The starting design is a helical minibinder of 66 residues, modelled against a eukaryotic peptidylprolyl isomerase.

Target sequence: MAAKFTKTVLEAGSGPLPQAKQFVTVAADLYLAEGNVGIWSTHKPSGFLFPANKPNPFTYQAGVGSVVPGWEEGVASMQVGEKARLQIPWQYAYGASGNPGFKIPPKADLIFEITVLSVK

Starting binder sequence: GEEREREIEARVPQIAFMYVGFGPFSERDKRELRREMRRILRDESLSNEEAQERISRAFLRIRARQ

Predicted complex (target, then binder):
């Protein structure tokens, strides 16, 4: 089985690795690898109605299939405090079907820039 | 108020993206998840982290029926 992700560490962490069933909180940016097309970001608040600079980190339960396989495995390798760029082949992302509702075409490789902020 | 409701409506797609985009949910189940998200986000006693923990549990309950 080929790797589910390729990781480039951008900033080192020092905390623990996330464990299955813990809640992981991340800051993240998601792009389609082809064309570097931005899809989703926790850094871009909707916030012209409120102070615009308040981030909306994403919290999910690790190890229970909440996110695509490449994301799950990639974050499992990251310490709290670590920022990394994950390249995820489409087979471990949204697959041959993609997700048209979220503008992810069939067979789209993904790039996630993720910071693991905390686990609990 | 009205500003709070607009914030909630903006946050639902950001949170739902990762959940609703994974796995085959019926349109009914997608609507149910979004409804649960709004209910949870309206609870002003919850922190952002606590709200998302509850949303994660709602997602898992709905997915378990698939």
């Amino acid at each position: 089985m080929a790797a589910k992700f390729t990781k480039t560490v951008l900033e080192a962490g020092s905390g623990p690795l996330p464990q299955a069933k813990q809640f992981v909180t991340v800051a993240a940016d998601l792009y389609l690898a082809e064309g570097n097309v931005g899809i989703w970001s926790t850094h871009k608040p909707s916030g012209f109605l409120f102070p615009a600079n308040k981030p909306n980190p994403f919290t999910y339960q690790a190890g229970v299939g909440s996110v695509v396989p490449g994301w799950e495995e990639g974050v499992a390798s990251m310490q709290v405090g670590e920022k990394a760029r994950l390249q995820i082949p489409w087979q471990y992302a949204y697959g041959a079907s993609g997700n048209p509702g979220f503008k992810i075409p069939p067979k789209a490789d993904l790039i996630f820039e993720i910071t693991v902020l905390s686990v609990k | 108020g009205e500003e709070r409701e607009r914030e909630i409506e903006a946050r639902v797609p950001q949170i739902a993206f990762m959940y609703v985009g994974f796995g085959p949910f019926s349109e009914r189940d997608k609507r149910e998840l979004r409804r649960e998200m709004r209910r949870i986000l309206r609870d002003e006693s919850l922190s952002n982290e606590e709200a998302q923990e509850r949303i994660s549990r709602a997602f898992l309950r709905i997915r378990a029926r698939q």

The binder rests on the target through its first helix, the loop that follows, and its third helix. In the first helix, Phe17 lies against target Leu30, Phe102 and Ile104, while Met18 sits among the target aromatics Trp40, Phe58 and Trp71. From the loop, Tyr19 meets target Phe58 and Ser66 and hydrogen-bonds to the backbone of Thr59.

Along the binder's third helix, Glu49 and Glu53 reach target Lys120, with Glu53 forming a salt bridge. Gln52 hydrogen-bonds to the target backbone at Pro57 and Thr59. Farther on, Phe59, Leu60 and Arg63 line the target loop from Val64 to Ser66.

All structures and binding effects described here come from a predictive model, and none has been measured in the laboratory. Each variant is made by mutating the running best, initially this starting binder.

## Variant 1: Tyr19

With lysine in place of Tyr19, the binder comes out behind in the prediction. The loop tyrosine lies against target Phe58 and Ser66 and bonds to the Thr59 backbone, whereas the lysine variant cannot be placed reliably. A flexible, charged chain may be a poor substitute for a ring beside target Phe58.

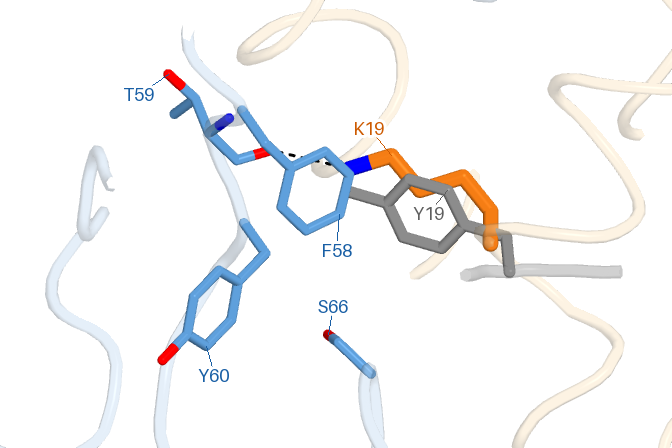
Lysine in place of Tyr19 near target Phe58, Thr59 and Ser66, with the old side chain gray, the new one orange and target residues blue. In every panel, a dashed line is a polar contact in that particular model; the text goes by what most predictions agree on, which may be fewer bonds.

## Variant 2: Glu7

Aspartate in place of Glu7, in the first helix, leaves the prediction about level. The glutamate has no consistent partner, while aspartate touches target Gly47 and Phe48 and hydrogen-bonds to the latter's backbone. These added contacts bring no evident benefit, and Glu7 stays.

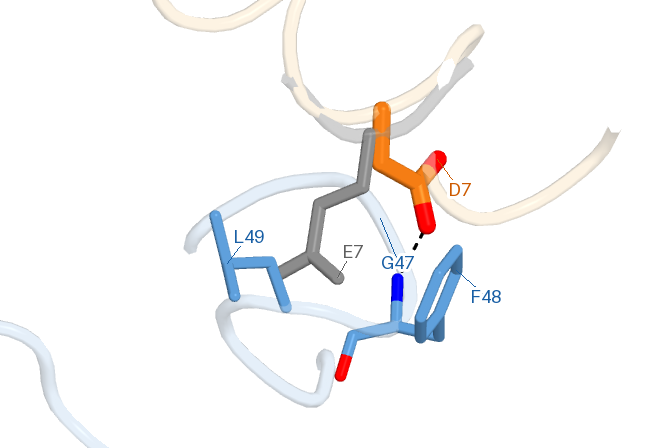
Aspartate in place of Glu7 near target Gly47, Phe48 and Leu49, with the old binder overlaid on the new pose.

## Variant 3: Ser56

Glutamine in place of Ser56 makes the design less likely to bind, by the model. The third-helix serine only grazes target Phe23, Gln61 and Ser66, and with glutamine the binder's position becomes uncertain. There may be too little room here for a longer side chain.

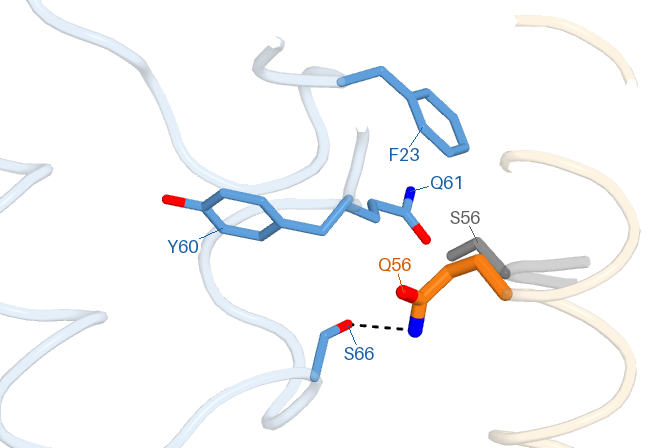
Glutamine in place of Ser56, shown with target Phe23, Tyr60, Gln61 and Ser66.

## Variant 4: Met18 and Val20

With leucine in place of Met18 and alanine in place of Val20, the modelled interface improves. Leu18 keeps the first helix against target Trp40 and Phe58, trading Trp71 for Phe102. In the loop, where valine has no lasting contact, Ala20 settles against target Val67 and Val68 and forms a main-chain hydrogen bond with the Ser66 backbone. The backbone of binder Phe17 also gains a bond to target Asn99.

Leucine plausibly suits the aromatic pocket, and the smaller alanine may let the loop approach, but their contributions cannot be separated. Both are carried forward.

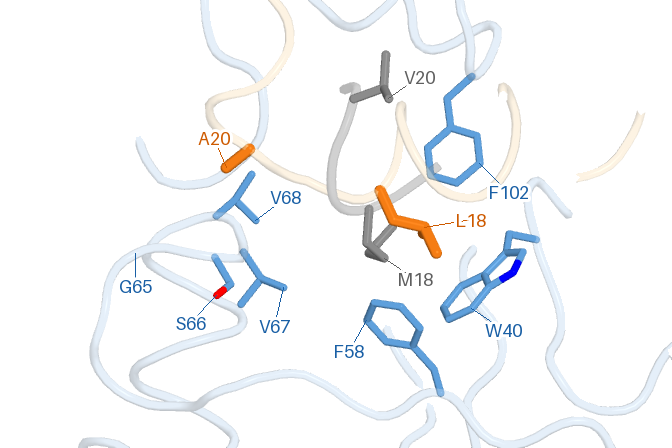
Leucine in place of Met18 and alanine in place of Val20, among target Trp40, Phe58, Ser66, Val67, Val68 and Phe102.

## Variant 5: Ala20

Glutamate in place of Ala20 is expected to give a weaker binder. The position loses its backbone bond with target Ser66 and its contact with Val67 and Val68, although binder Phe22 takes up those valines. Binder Arg63 also loses its bond to target Val64. A larger, charged group probably fits this nonpolar patch poorly.

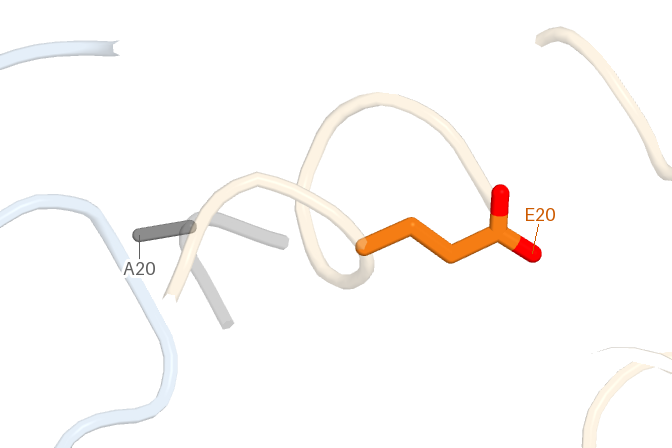
Glutamate in place of Ala20, with the old binder overlaid on the new pose and no target residue near enough to draw.

## Variant 6: Arg57 and Phe59

Tryptophan in place of both Arg57 and Phe59, in the third helix, makes little difference to the prediction. Trp57 keeps target Phe23 and adds Gln61, and Trp59 covers target Val64 to Ser66, a loop the phenylalanine only brushes. However, binder Arg63 loses its backbone bonds to that loop. The gains and losses may cancel, and neither mutation is kept.

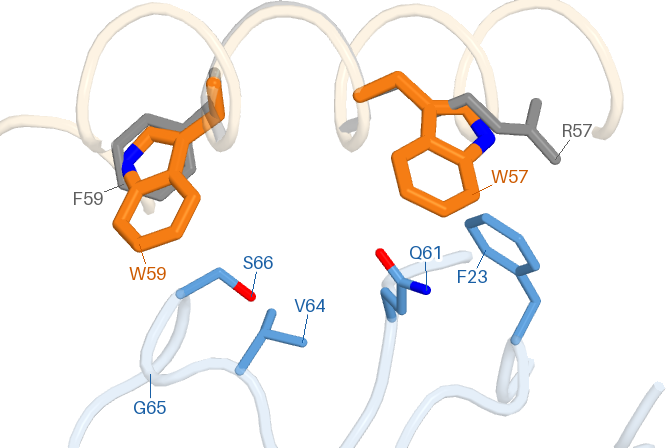
Tryptophan in place of Arg57 and Phe59, beside target Phe23, Gln61 and Val64 to Ser66.

## Variant 7: Phe17

With leucine in place of Phe17, the binder comes out ahead in the prediction. Either residue lies against target Gly101 and Phe102 and bonds through its backbone to Asn99, so this first-helix site does not appear to need a ring. Elsewhere, binder Tyr19 gains contact with target Phe58, and binder Glu53 with target Lys120. The smaller side chain may allow better seating overall, and Leu17 joins the running best.

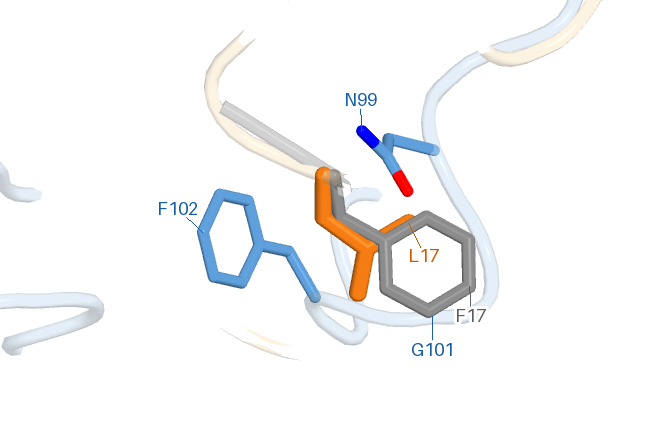
Leucine in place of Phe17, next to target Asn99, Gly101 and Phe102.

## Variant 8: Ser56

Alanine in place of Ser56 makes the modelled interface deteriorate sharply. In the running best, the serine hydrogen-bonds to the backbone of target Gln61. Alanine has no hydroxyl and only skims target Phe23, Tyr60 and Gln61, while binder Ala20 loses its bond with target Ser66 and its contact with Val68. Together with the glutamine result, this suggests a site for a side chain that is both small and polar.

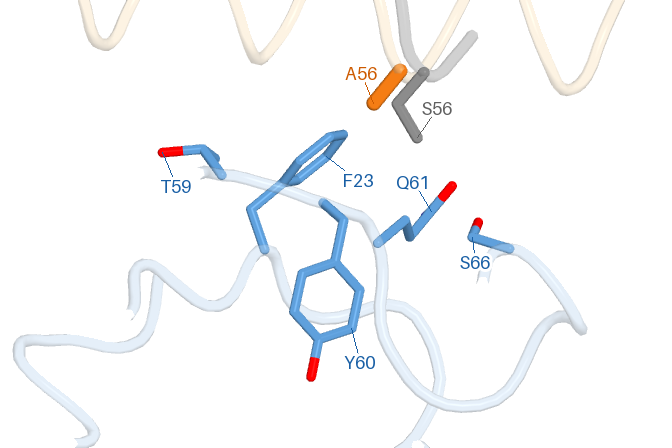
Alanine in place of Ser56, shown with target Phe23, Tyr60, Gln61 and Ser66.

## Variant 9: Tyr19 and Ser56

Combining leucine in place of Tyr19 with alanine in place of Ser56 leaves the design less likely to bind, by the model. Leu19 gives up target Phe58 and scarcely reaches Ser66, and Ala56 again lacks the bond to target Gln61. The setback is smaller than with Ala56 alone, so it cannot be pinned on the leucine.

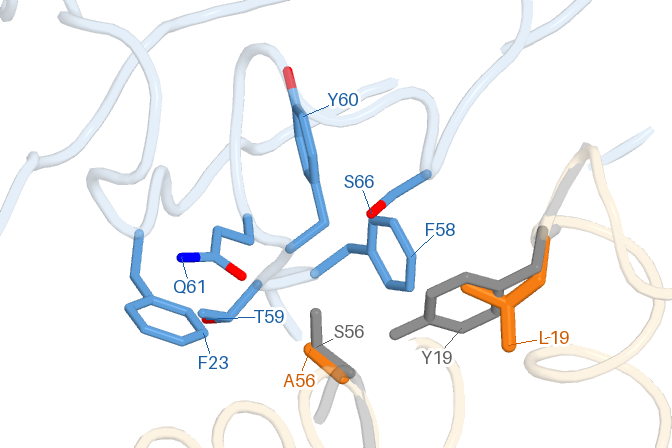
Leucine in place of Tyr19 and alanine in place of Ser56, near target Phe23, Phe58, Gln61 and Ser66.

## Variant 10: Gly1

Aspartate in place of Gly1 puts the binder far behind in the prediction. Neither residue makes a stable contact from the amino terminus. Binder Gln14 gains target Phe102, but Ala20 loses its hold on target Ser66, Val67 and Val68. The local contacts do not explain how the effect reaches that loop.

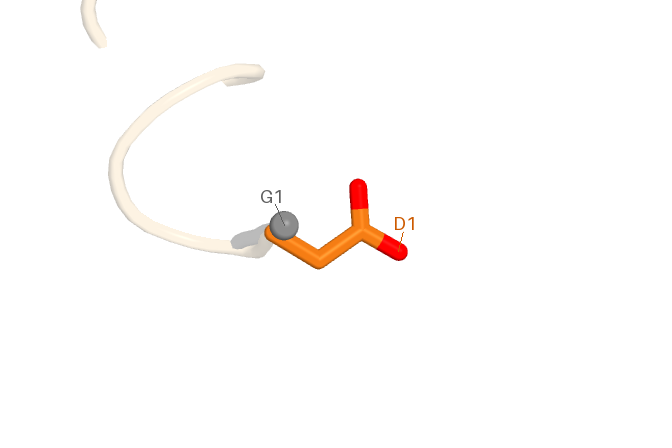
Aspartate in place of Gly1, with the old binder superimposed on the new pose and no target residue within drawing range.

## Variant 11: Glu49

A weaker binder is expected with glutamine in place of Glu49. In the running best, this third-helix glutamate forms a salt bridge with target Lys120, whereas glutamine rests against target Thr59. The side chains are similar in size, which points to the lost charge as the likely cause.

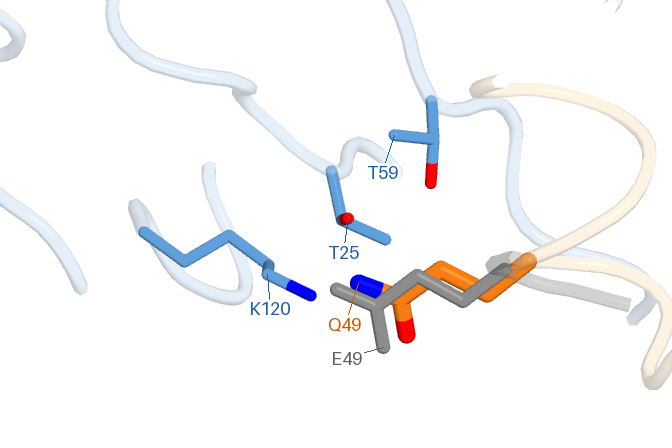
Glutamine in place of Glu49, near target Thr25, Thr59 and Lys120.

## Variant 12: Pro13

Alanine in place of Pro13 puts the binder far ahead in the prediction. Neither residue holds a contact with the target, and binder Tyr19, Leu41 and Asn48 actually lose contact with target Phe58, Leu49 and Phe50, respectively.

The explanation may lie in the binder's own fold. Proline lacks the amide hydrogen needed for regular helical bonding, so alanine could steady the first helix just before Leu17 and Leu18. Ala13 is carried forward.

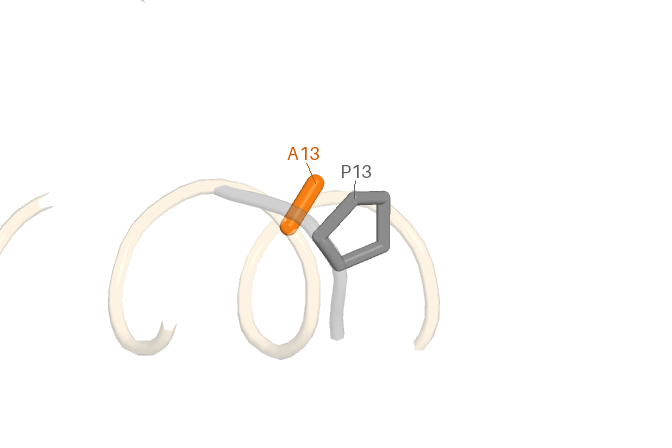
Alanine in place of Pro13, with no target residue close enough to show.

## Variant 13: Arg11

With glutamine in place of Arg11, the modelled interface deteriorates. Arginine extends from the first helix to lie against target Asn56, which the shorter glutamine hardly reaches. Binder Tyr19 regains target Phe58, but that apparently does not make up for the lost length or charge.

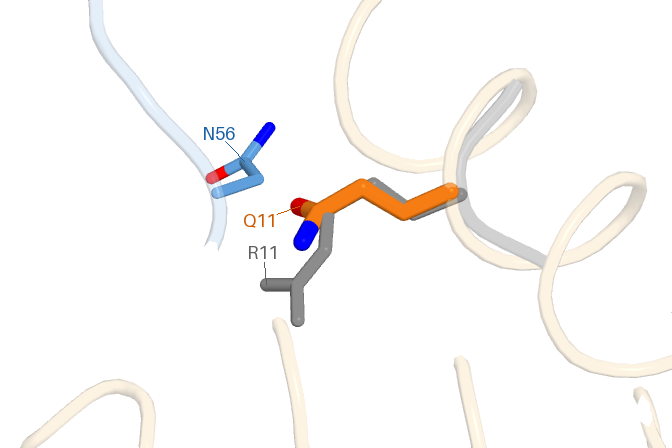
Glutamine in place of Arg11, beside target Asn56.

## Variant 14: Arg11 and Tyr19

Glutamine in place of Arg11, together with leucine in place of Tyr19, is expected to give a much weaker binder. Their respective contacts with target Asn56 and Ser66 both fade, although binder Ser56 and Leu60 pick up target Gln61. The drop exceeds that for Gln11 alone, suggesting that tyrosine is preferable to leucine in this background.

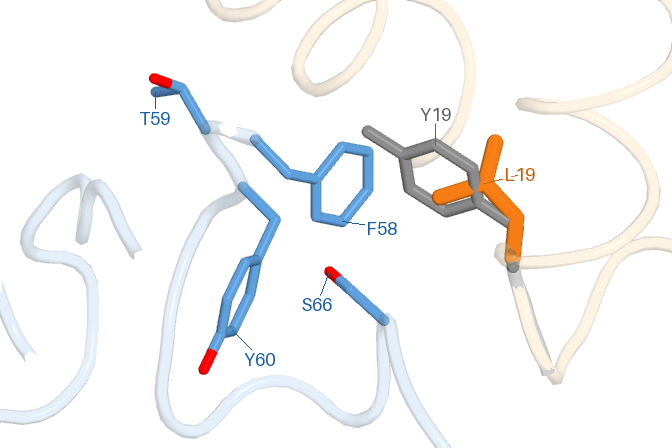
Leucine in place of Tyr19, shown with target Phe58, Thr59, Tyr60 and Ser66.

## Variant 15: Glu49 and Glu53

With aspartate in place of Glu49 and tyrosine in place of Glu53, the design is far less likely to bind, by the model. Position 49 exchanges its current hydrogen bond to target Thr25 for a salt bridge with Lys120. Tyr53 stays against target Phe23 but cannot keep the glutamate's bridge to that lysine. Binder Ala20 also comes away from target Ser66, Val67 and Val68. Moving the salt bridge along the third helix may disturb the seating, though neither mutation can be blamed alone.

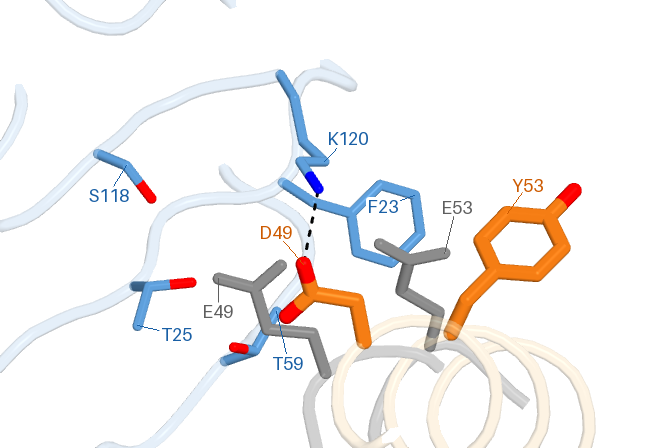
Aspartate in place of Glu49 and tyrosine in place of Glu53, near target Phe23, Thr25 and Lys120.

## Variant 16: Leu18

Tyrosine in place of Leu18 causes the modelled interface to deteriorate greatly. Leucine nests among target Trp40, Phe58, Trp71 and Phe102. Tyrosine keeps the phenylalanines but leaves the tryptophans, touching target Leu49 and bonding to the Ser66 backbone. The whole binder shifts, costing Leu17 its bond to target Asn99, and Tyr19 and Ala20 their links to target Ser66. The pocket seems ill suited to a long ring with a polar tip.

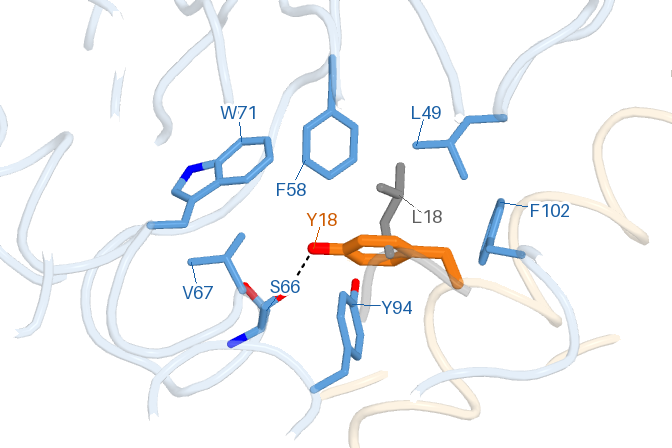
Tyrosine in place of Leu18, among target Leu49, Phe58, Ser66, Trp71 and Phe102.

## Variant 17: Ile15 and Arg63

The variant with valine in place of Ile15 and tryptophan in place of Arg63 comes out far behind in the prediction. In the first helix, valine loses isoleucine's faint contact with target Phe58. In the third, tryptophan leans on target Val64 without arginine's hydrogen bonds to the Val64 and Gly65 backbone. Either loss could matter, and this pairing does not separate them.

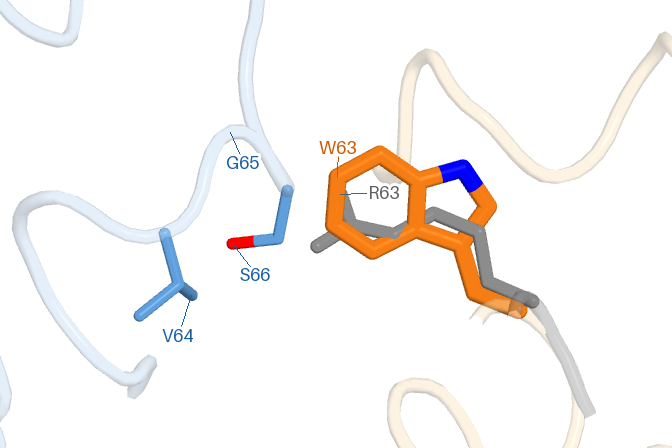
Tryptophan in place of Arg63, beside target Val64, Gly65 and Ser66.

## Variant 18: Leu60

Phenylalanine in place of Leu60 leaves predicted binding essentially unchanged. The ring keeps the third helix against target Val64 and extends to Ser66, but binder Arg63 loses its bond to target Gly65. Extra bulk seems tolerated here without being rewarded, so Leu60 stays.

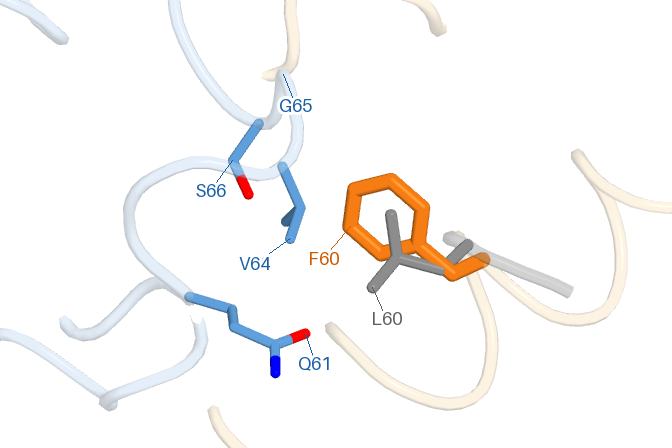
Phenylalanine in place of Leu60, near target Gln61 and Val64 to Ser66.

## Variant 19: Ile15

On its own, valine in place of Ile15 is expected to make a much weaker binder. The light touch on target Phe58 disappears and binder Gln14 gains target Trp40, changes that seem too small to explain the result. Isoleucine's extra carbon may support the binder's internal packing. This mutation could also account for the outcome of variant 17, leaving the effect of Trp63 unresolved.

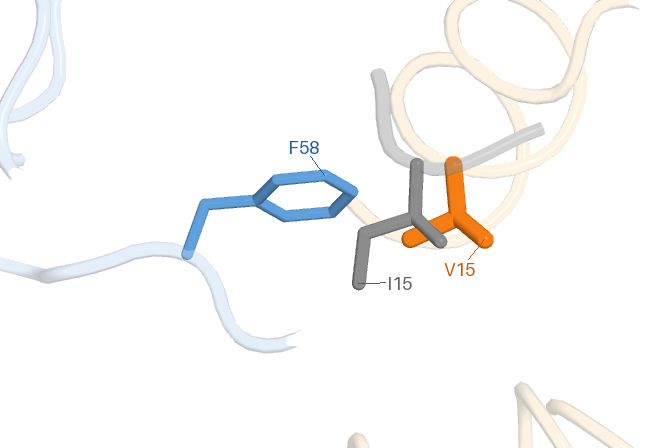
Valine in place of Ile15, shown with target Phe58.

## The final design and what the target wants

The overall best is variant 12, which comes out far ahead of the start in the prediction. It carries alanine in place of Pro13 and Val20, and leucine in place of Phe17 and Met18.

Final binder sequence: GEEREREIEARVAQIALLYAGFGPFSERDKRELRREMRRILRDESLSNEEAQERISRAFLRIRARQ

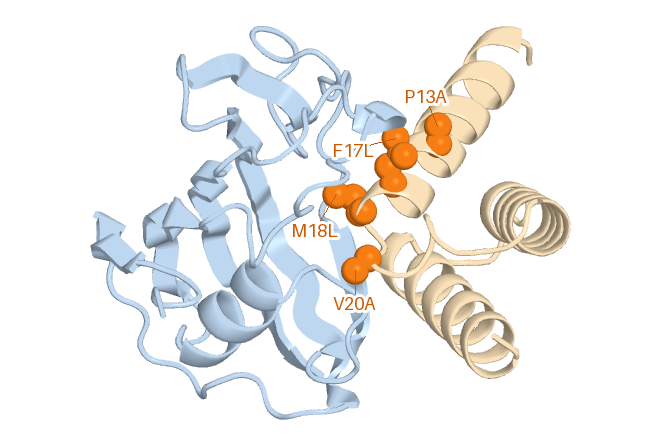
The final complex, with the target pale blue, the binder pale orange and the side chains that differ from the start as orange spheres.

The predictions favor moderately sized aliphatic side chains at the end of the binder's first helix: Leu17 against target Gly101 and Phe102, and Leu18 in the target pocket of Trp40, Phe58, Trp71 and Phe102. In the adjoining loop they favor Tyr19 and a small residue at position 20, whose backbone can pair with target Ser66. That pairing disappears in several of the largest predicted setbacks. Earlier in the helix, they prefer a long Arg11 reaching target Asn56, along with Ala13 and Ile15, which probably act through the fold.

On the third helix, the favored design relies largely on polar side chains. Gln52 bonds to the target backbone at Pro57 and Thr59, although it is never varied. Acidic Glu49 and Glu53 face target Thr25 and Lys120, and position 56 does best as serine. Leu60 and Arg63 meet the target loop around Val64, where added aromatic bulk brings no predicted gain.

The predictions argue against proline at binder position 13, valine at 15, tyrosine at 18, lysine at 19 and glutamate at 20. They also discourage neutralizing Glu49, enlarging Ser56 or removing its hydroxyl, and, for reasons that remain unclear, starting the chain with aspartate.